A lysine on a helix of the target sits at the heart of this binding site, where both chains of an antibody Fv meet it. The target is an Arm DNA-binding domain-containing protein from Gammaproteobacteria. Every structure and effect described here comes from computational prediction rather than measurement.

The target sequence is: MQKSFRFTNSSIKALPANTDTKSTELEVSDTEVIGLKCLSGRTGNKRFLLRYTFHGTKKSISIGRFPEIDVGTARQIARRHKEAIALGNDPKAERDNYRAMPTLSEFFHLTYVPFIKRHKKS

The starting binder is: VH: QVQLVQSGAEVKKPGASVKVSCKASGYTFTSYAMNWVRQAPRQGLEWMGMIYPNNGDARYAQKFKDRVTMTRDTSTSTVYMELSSLRSEDTAVYYCARFGIGDGEGYEHYWGQGTLVTVSS VL: DIVMTQTPLSLSVTPGQPASISCRSSESLESIDGPIELYWYLHKPGQPPQLLIHLASERASGVPDRFSGSGSGTDFTLKISRVEAEDVGVYYCMQDKGFYSTFGGGTKVEIK

Here is the predicted structure of the unmutated complex.
């Protein structure tokens, strides 16, 4: 089976399930956006990710599941990540930092509510 | 080497159901989606849906969603399409198909020979 | 589902003359970074459908160069520069941008 080709929604829909017992997913590569991959699991479930190198370290960042994310959208997201990499930013590190930030509710409780309590007592 | 062999023609009355089979050979059956497409004299080609044979997950075109069921038997490498509550407009040739996934000069598409289903009183 | 509308419903063509078939989609098939998932098939009774054009403009393997596809957005065209006897049949456009593939209503091509 060809593992590097120009992605189309038709080809991703038809992409076979992974039958290799030594891996959990079959991986294919887009020829249009370098580093964009589609991974097909044992049940034929499909997801996109971008594989890249950042400061000598191989990394990957997930993009989304097909068909909620189609080929065109996956490429747009992959290109945004590649732009960040070209500017010296690690999109994986940026995503991890964002997820560690408190929600607006958590931020309000951590900062605003204690502030109000202190000033009311005074 | 890839072959899709379908069950024979059927004649049905309105209100009945029909179940068409498609036996696959020459490839790893559970690794590729199987599509069903019909050709009706007045409606032309219509994609009915697809099934992933490895887990039986199926997706149906909205027009057929309430009347079609696609199943498979992995031990016989066979998919089935069942259409219920038949009407005269369901008279058509029904095809199973495995579509290609490469790029370049062309796609390797494999089609069954077709199954004529005639719905008449 | 994306509705595909074909015109004309039928063509009667003198051999050697050109033919043009139009296909319109209910929503744009364009994508900034995706291919235009528009396909043309020829269906002859007693045979499975034959792929002629994929991705709006690319001829499938073995398809003569008298067949060409073009278009963008919602409007697509299949042209046959010189119709030959073996070109008789019903032509369908099909979209695959949505998960659920849909075909046009078909255009019957006949020889006068």
């Amino acid at each position: 089976m060809q593992k590097s080709f120009r992605f189309t929604n038709s080809s991703i829909k038809a992409l076979p399930a992974n039958t290799d017992t030594k891996s959990t997913e079959l991986e294919v590569s887009d020829t249009e956006v370098i580093g964009l991959k589609c991974l097909s699991g044992r049940t034929g479930n499909k997801r996109f990710l971008l594989r890249y190198t950042f400061h000598g370290t191989k990394k990957s960042i997930s993009i989304g599941r097909f068909p909620e994310i189609d080929v065109g959208t996956a490429r747009q997201i992959a290109r945004r990540h590649k732009e960040a990499i070209a500017l010296g930013n690690d999109p994986k590190a940026e995503r991890d930092n964002y997820r560690a930030m408190p929600t607006l509710s958590e931020f309000f409780h951590l900062t605003y509510v204690p502030f109000i309590k202190r000033h009311k007592k005074s | 080497q890839v072959q899709l062999v379908q069950s024979g023609a059927e004649v049905k009355k309105p209100g009945a159901s029909v179940k068409v089979s498609c036996k696959a050979s020459g490839y790893t059956f559970t690794s590729y989606a199987m599509n069903w497409v019909r050709q009706a004299p007045r409606q032309g080609l219509e994609w009915m849906g697809m099934i992933y044979p490895n887990n039986g997950d199926a997706r149906y075109a909205q027009k057929f969603k309430d009347r079609v069921t696609m199943t498979r038997d992995t031990s016989t490498s066979t998919v089935y399409m069942e259409l219920s509550s038949l009407r005269s407009e369901d008279t058509a040739v029904y095809y199973c198909a495995r579509f290609g996934i490469g790029d370049g000069e062309g796609y390797e598409h494999y089609w069954g020979q077709g199954t004529l289903v005639t719905v008449s009183s | 589902d994306i509705v595909m509308t074909q015109t004309p419903l039928s063509l009667s063509v003198t051999p050697g003359q050109p033919a043009s078939i139009s296909c319109r989609s209910s929503e744009s098939l364009e994508s900034i970074d995706g291919p235009i998932e528009l396909y043309w098939y020829l269906h002859k009774p007693g045979q499975p459908p034959q792929l002629l054009i994929h991705l709006a403009s690319e001829r499938a393997s073995g398809v003569p160069d008298r067949f060409s596809g073009s278009g963008s957005g919602t409007d697509f065209t299949l042209k046959i520069s010189r119709v030959e006897a073996e070109d008789v049949g019903v032509y369908y456009c099909m979209q695959d941008k949505g998960f659920y593939s849909t075909f046009g209503g078909g255009t019957k091509v006949e020889i006068k």

Binder residues are marked HC for the heavy chain or LC for the light chain, and are numbered sequentially along each rather than by an antibody scheme. The lysine, target K13, forms a salt bridge with LC D96, hydrogen-bonds to LC S101 and rests against HC M50 and LC F99. Each variant is compared with the reference, the best design so far, beginning with the starting binder.

What is the binding verdict on I to M at HC position 101? Unfavorable: binding is predicted to weaken. This CDR-H3 isoleucine nestles against target M1, A14, L15 and P16, whereas the methionine variant cannot be placed with confidence. A branched side chain may fit this nonpolar patch better than a longer, more flexible one.

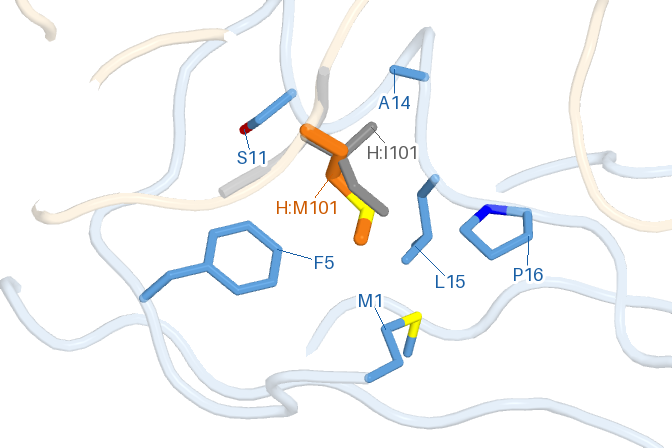
I to M at HC position 101 is shown with the old side chain gray, the new one orange, and target residues including M1, A14, L15 and P16 blue. Each close-up shows one of several predicted models, with close polar atoms joined by dashes; the text follows the consensus of the predictions, so the two can differ.

Does G to N at HC position 102 help or hurt binding? It hurts badly, according to the prediction. The glycine only grazes target Q2, and the variant has no reliable pose, so contacts do not explain the loss. The loop may need glycine's small size or backbone freedom.

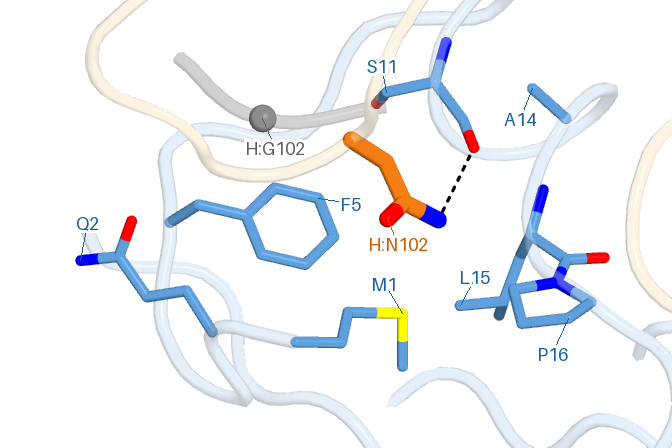
G to N at HC position 102 is shown with target residues including Q2, F5 and S11.

Would K to H at LC position 97 improve, impair or maintain binding? It is expected to impair it severely. The lysine hydrogen-bonds to target N9 through its backbone, which histidine could also do, yet no dependable complex emerges. Perhaps the side chain's length or positive charge matters, with the acidic target D70 nearby.

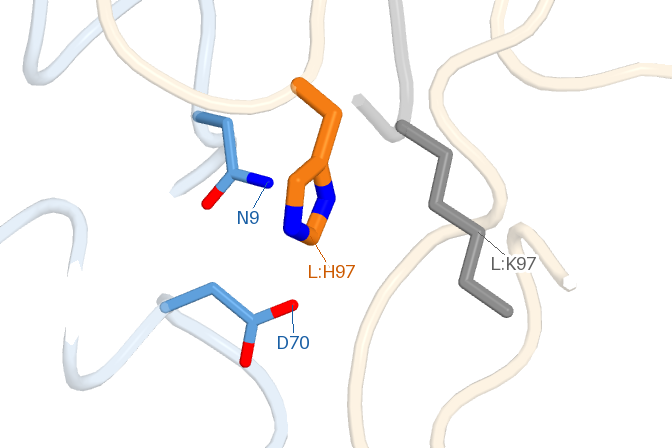
K to H at LC position 97 appears with target N9 and D70.

What is the verdict on F to W at LC position 99? Favorable: the prediction is stronger binding. Both rings lie against target K13, F66 and P67, although the position's backbone hydrogen bond to K13 is absent in this variant. The broader tryptophan plausibly covers that surface more fully.

The heavy chain's contacts shift too. HC A33 gains packing and a backbone hydrogen bond with target A14, and HC Y52 replaces HC Y32 against target P16, while hydrogen bonds from HC S31 to target A17 and HC N54 to target R42 disappear. This variant becomes the reference.

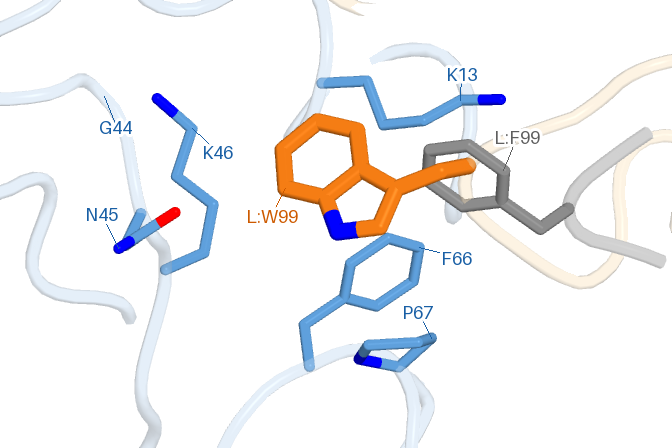
F to W at LC position 99 appears with target residues including K13, F66 and P67.

Does N to D at HC position 55 hurt or help? It hurts predicted binding greatly. In the reference, this CDR-H2 asparagine hydrogen-bonds to the backbone of target R42; with aspartate, the binder's placement is uncertain. The two side chains are nearly the same size, which suggests that negative charge is unwelcome here, even beside an arginine.

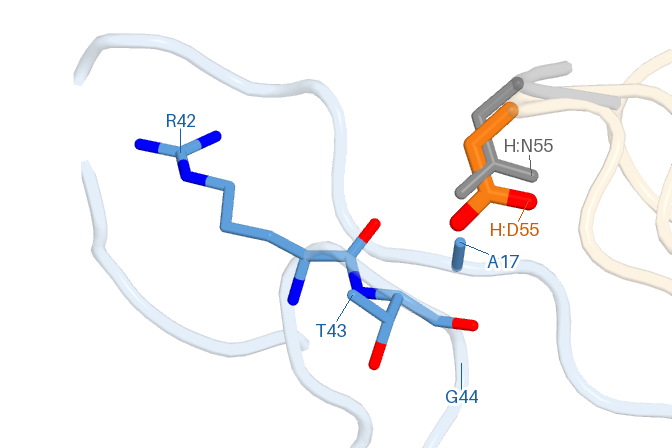
N to D at HC position 55 is laid onto the reference pose, beside target A17, R42, T43 and G44.

Is Y to R at HC position 52 likely to improve, impair or maintain binding? The prediction is a large impairment. The tyrosine hydrogen-bonds to the backbone of target K13 and presses against L15, P16 and G44. The arginine variant yields no trustworthy pose, possibly because a flexible, charged chain cannot replace a flat ring on this surface.

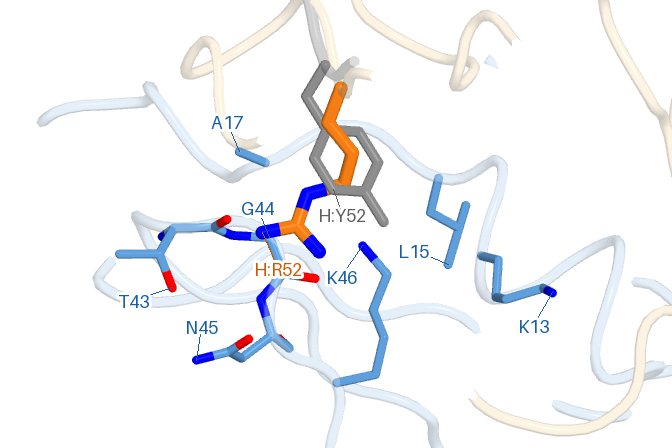
Y to R at HC position 52 is laid onto the reference pose, with target residues including K13, L15, G44 and K46.

How does binding fare with W to V at LC position 99? Unfavorably: it is computed to be much weaker. Tryptophan spans target K13, F66 and P67, while the valine variant settles into no convincing arrangement. Valine is probably too short to bridge these residues.

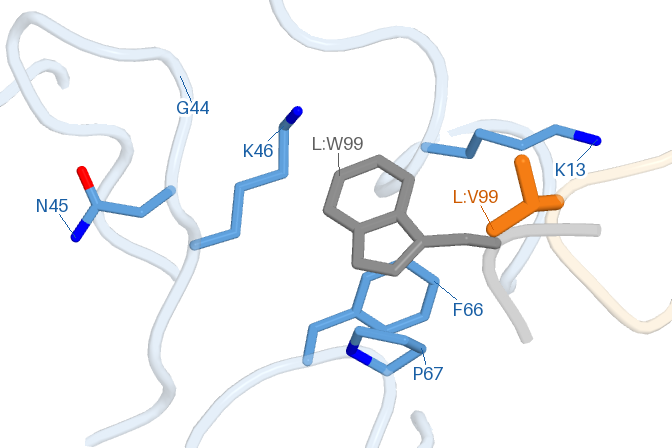
W to V at LC position 99 is drawn with target residues including K13, F66 and P67.

Does K to R at LC position 97 help or hurt? Neither: predicted binding is about the same, and the reference keeps lysine. Arginine preserves the backbone hydrogen bond to target N9. Set beside the histidine result, this suggests that a long, positively charged side chain suits the position.

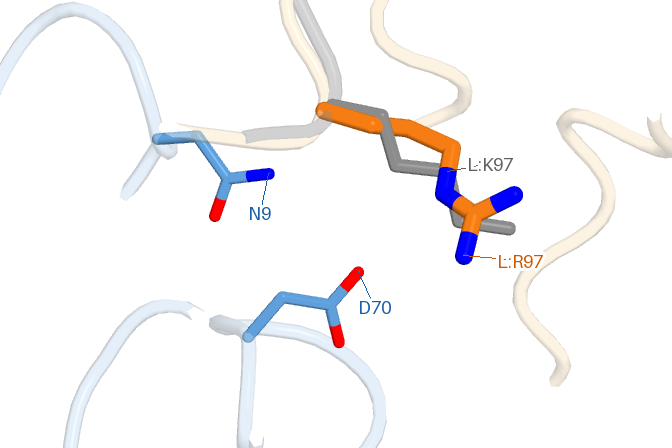
K to R at LC position 97 is drawn with target N9 and D70.

Would N to S at HC position 55 improve, impair or maintain binding? It is expected to improve it. Serine gives up the hydrogen bond to the backbone of target R42 and only brushes A17, T19 and R42, so the contacts offer no clear reason for the gain. Taken with the aspartate result, it hints that a small, neutral residue matters more than that bond. The substitution joins LC W99 in the reference.

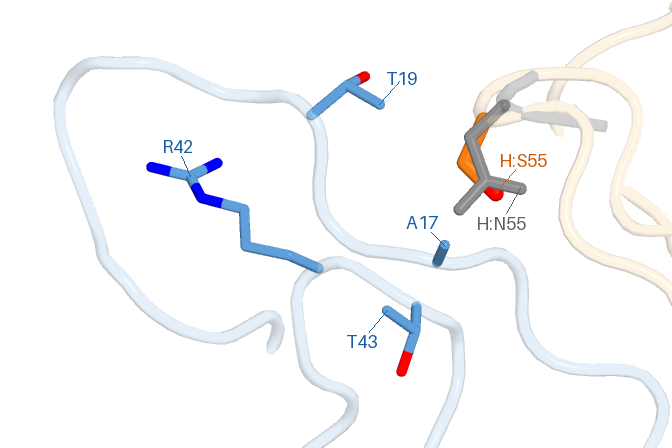
N to S at HC position 55 is shown with target A17, T19, R42 and T43.

What is the binding verdict on T to K at HC position 30? Indifferent: no real change is predicted. Either residue makes only glancing contact with target P16, so this CDR-H1 position probably lies too near the rim for the added length and charge to count. Threonine stays.

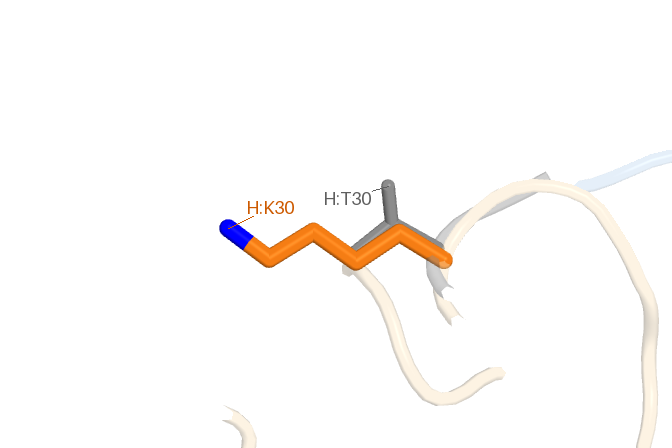
T to K at HC position 30 is shown with no target residue close enough to draw.

Does W to L at LC position 99 hurt or help? It hurts, with a steep fall in predicted binding. In the current reference, tryptophan contacts target K13, K46, F66 and P67, and its backbone hydrogen-bonds to K13. The leucine variant cannot be positioned reliably. Since valine also fares poorly, the patch seems to call for an aromatic ring, beyond hydrophobicity alone.

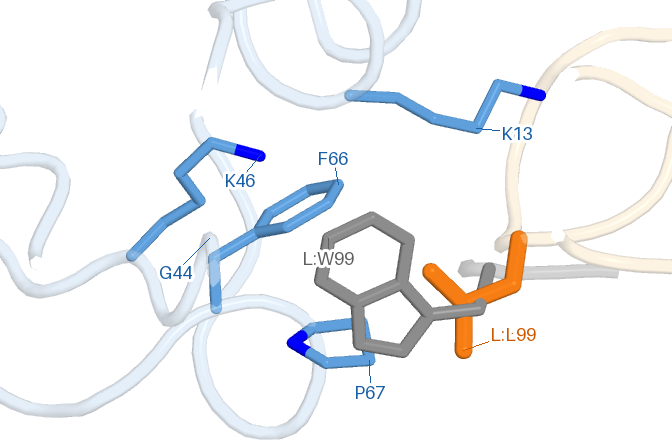
W to L at LC position 99 appears with target K13, G44, K46, F66 and P67.

Does A to V at HC position 33 improve, impair or maintain binding? In the model, it impairs it. Valine still touches target A14 but lacks alanine's backbone-to-backbone hydrogen bond with it. Elsewhere, HC I101 loses contact with target L15, while LC Y39 gains a hydrogen bond to target S10. The extra bulk may hold the two backbones apart, and the reference keeps alanine.

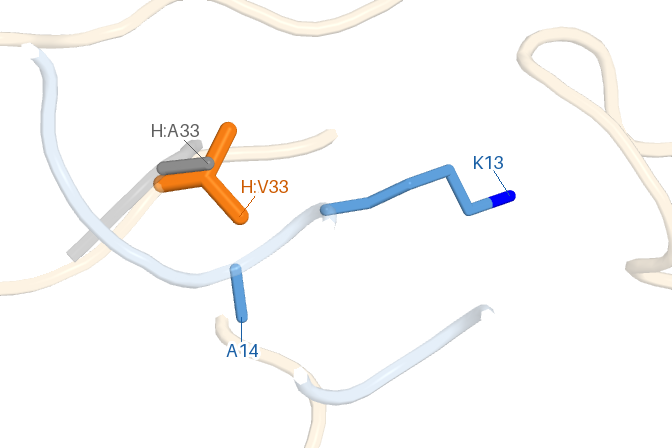
A to V at HC position 33 appears with target K13 and A14.

What is the verdict on G to D at LC position 98? Indifferent: computed binding hardly moves. Aspartate keeps the backbone hydrogen bond to target K13 and adds contact with P67. HC G102 also gains a backbone hydrogen bond to target S11, and LC D96 settles against target S10 and K13. Added contacts do not guarantee a better prediction, and glycine stays.

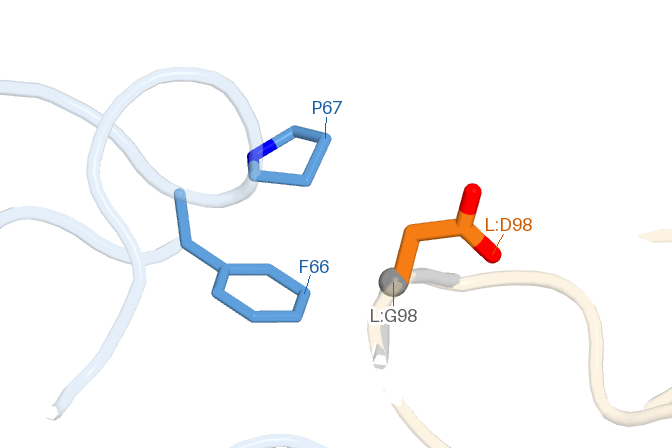
G to D at LC position 98 is drawn with target F66 and P67.

Does E to D at LC position 37 help or hurt? It helps: binding is predicted to strengthen. The CDR-L1 glutamate lies against target T8 and N9 and hydrogen-bonds to the N9 backbone. Aspartate leaves T8 but bonds to the backbones of both N9 and S10, and to the N9 side chain. Backbone NH groups are exposed at the start of a helix, and the shorter acid may be better placed to cap them.

Nearby, LC P35 gains contact with target V71, as do LC Y39 and D96 with target S10. Hydrogen bonds from HC R59 to target T43 and LC K97 to target N9 are lost. The substitution is carried forward.

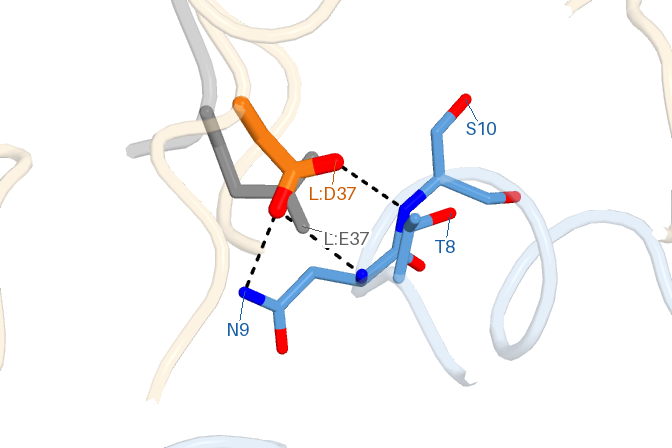
E to D at LC position 37 is drawn with target T8, N9 and S10.

The best design overall combines F to W at LC position 99, N to S at HC position 55 and E to D at LC position 37. Its interface is modelled with confidence, and it is predicted to bind far better than the starting binder.

Its sequence is: VH: QVQLVQSGAEVKKPGASVKVSCKASGYTFTSYAMNWVRQAPRQGLEWMGMIYPNSGDARYAQKFKDRVTMTRDTSTSTVYMELSSLRSEDTAVYYCARFGIGDGEGYEHYWGQGTLVTVSS VL: DIVMTQTPLSLSVTPGQPASISCRSSESLESIDGPIDLYWYLHKPGQPPQLLIHLASERASGVPDRFSGSGSGTDFTLKISRVEAEDVGVYYCMQDKGWYSTFGGGTKVEIK

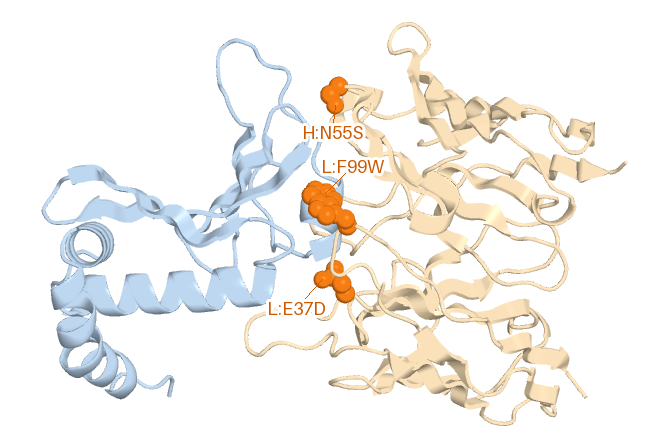
The whole final complex shows the target in pale blue and the binder in pale orange, with the substituted side chains as orange spheres.

For this target, the predictions favor a binder that surrounds target K13, with an acid at LC 96, a hydrogen-bonding serine at LC 101 and a large aromatic at LC 99 that also reaches target F66 and P67. They favor a short acid at LC 37 for the helix start at target N9 and S10. Along target A14 to P16, they prefer a small alanine at HC 33, tyrosine at HC 52 and a branched isoleucine at HC 101. Salt bridges from LC D33 to target R79 and LC E58 to target R6 appear in both the starting and final models, though no variant tests them.

Around that core, the predictions favor glycine at HC 102, a small neutral residue at HC 55 and lysine or arginine at LC 97, with some latitude at HC 30 and LC 98. They weigh most heavily against valine or leucine at LC 99, histidine at LC 97, arginine at HC 52, aspartate at HC 55 and asparagine at HC 102, and less heavily against valine at HC 33 and methionine at HC 101.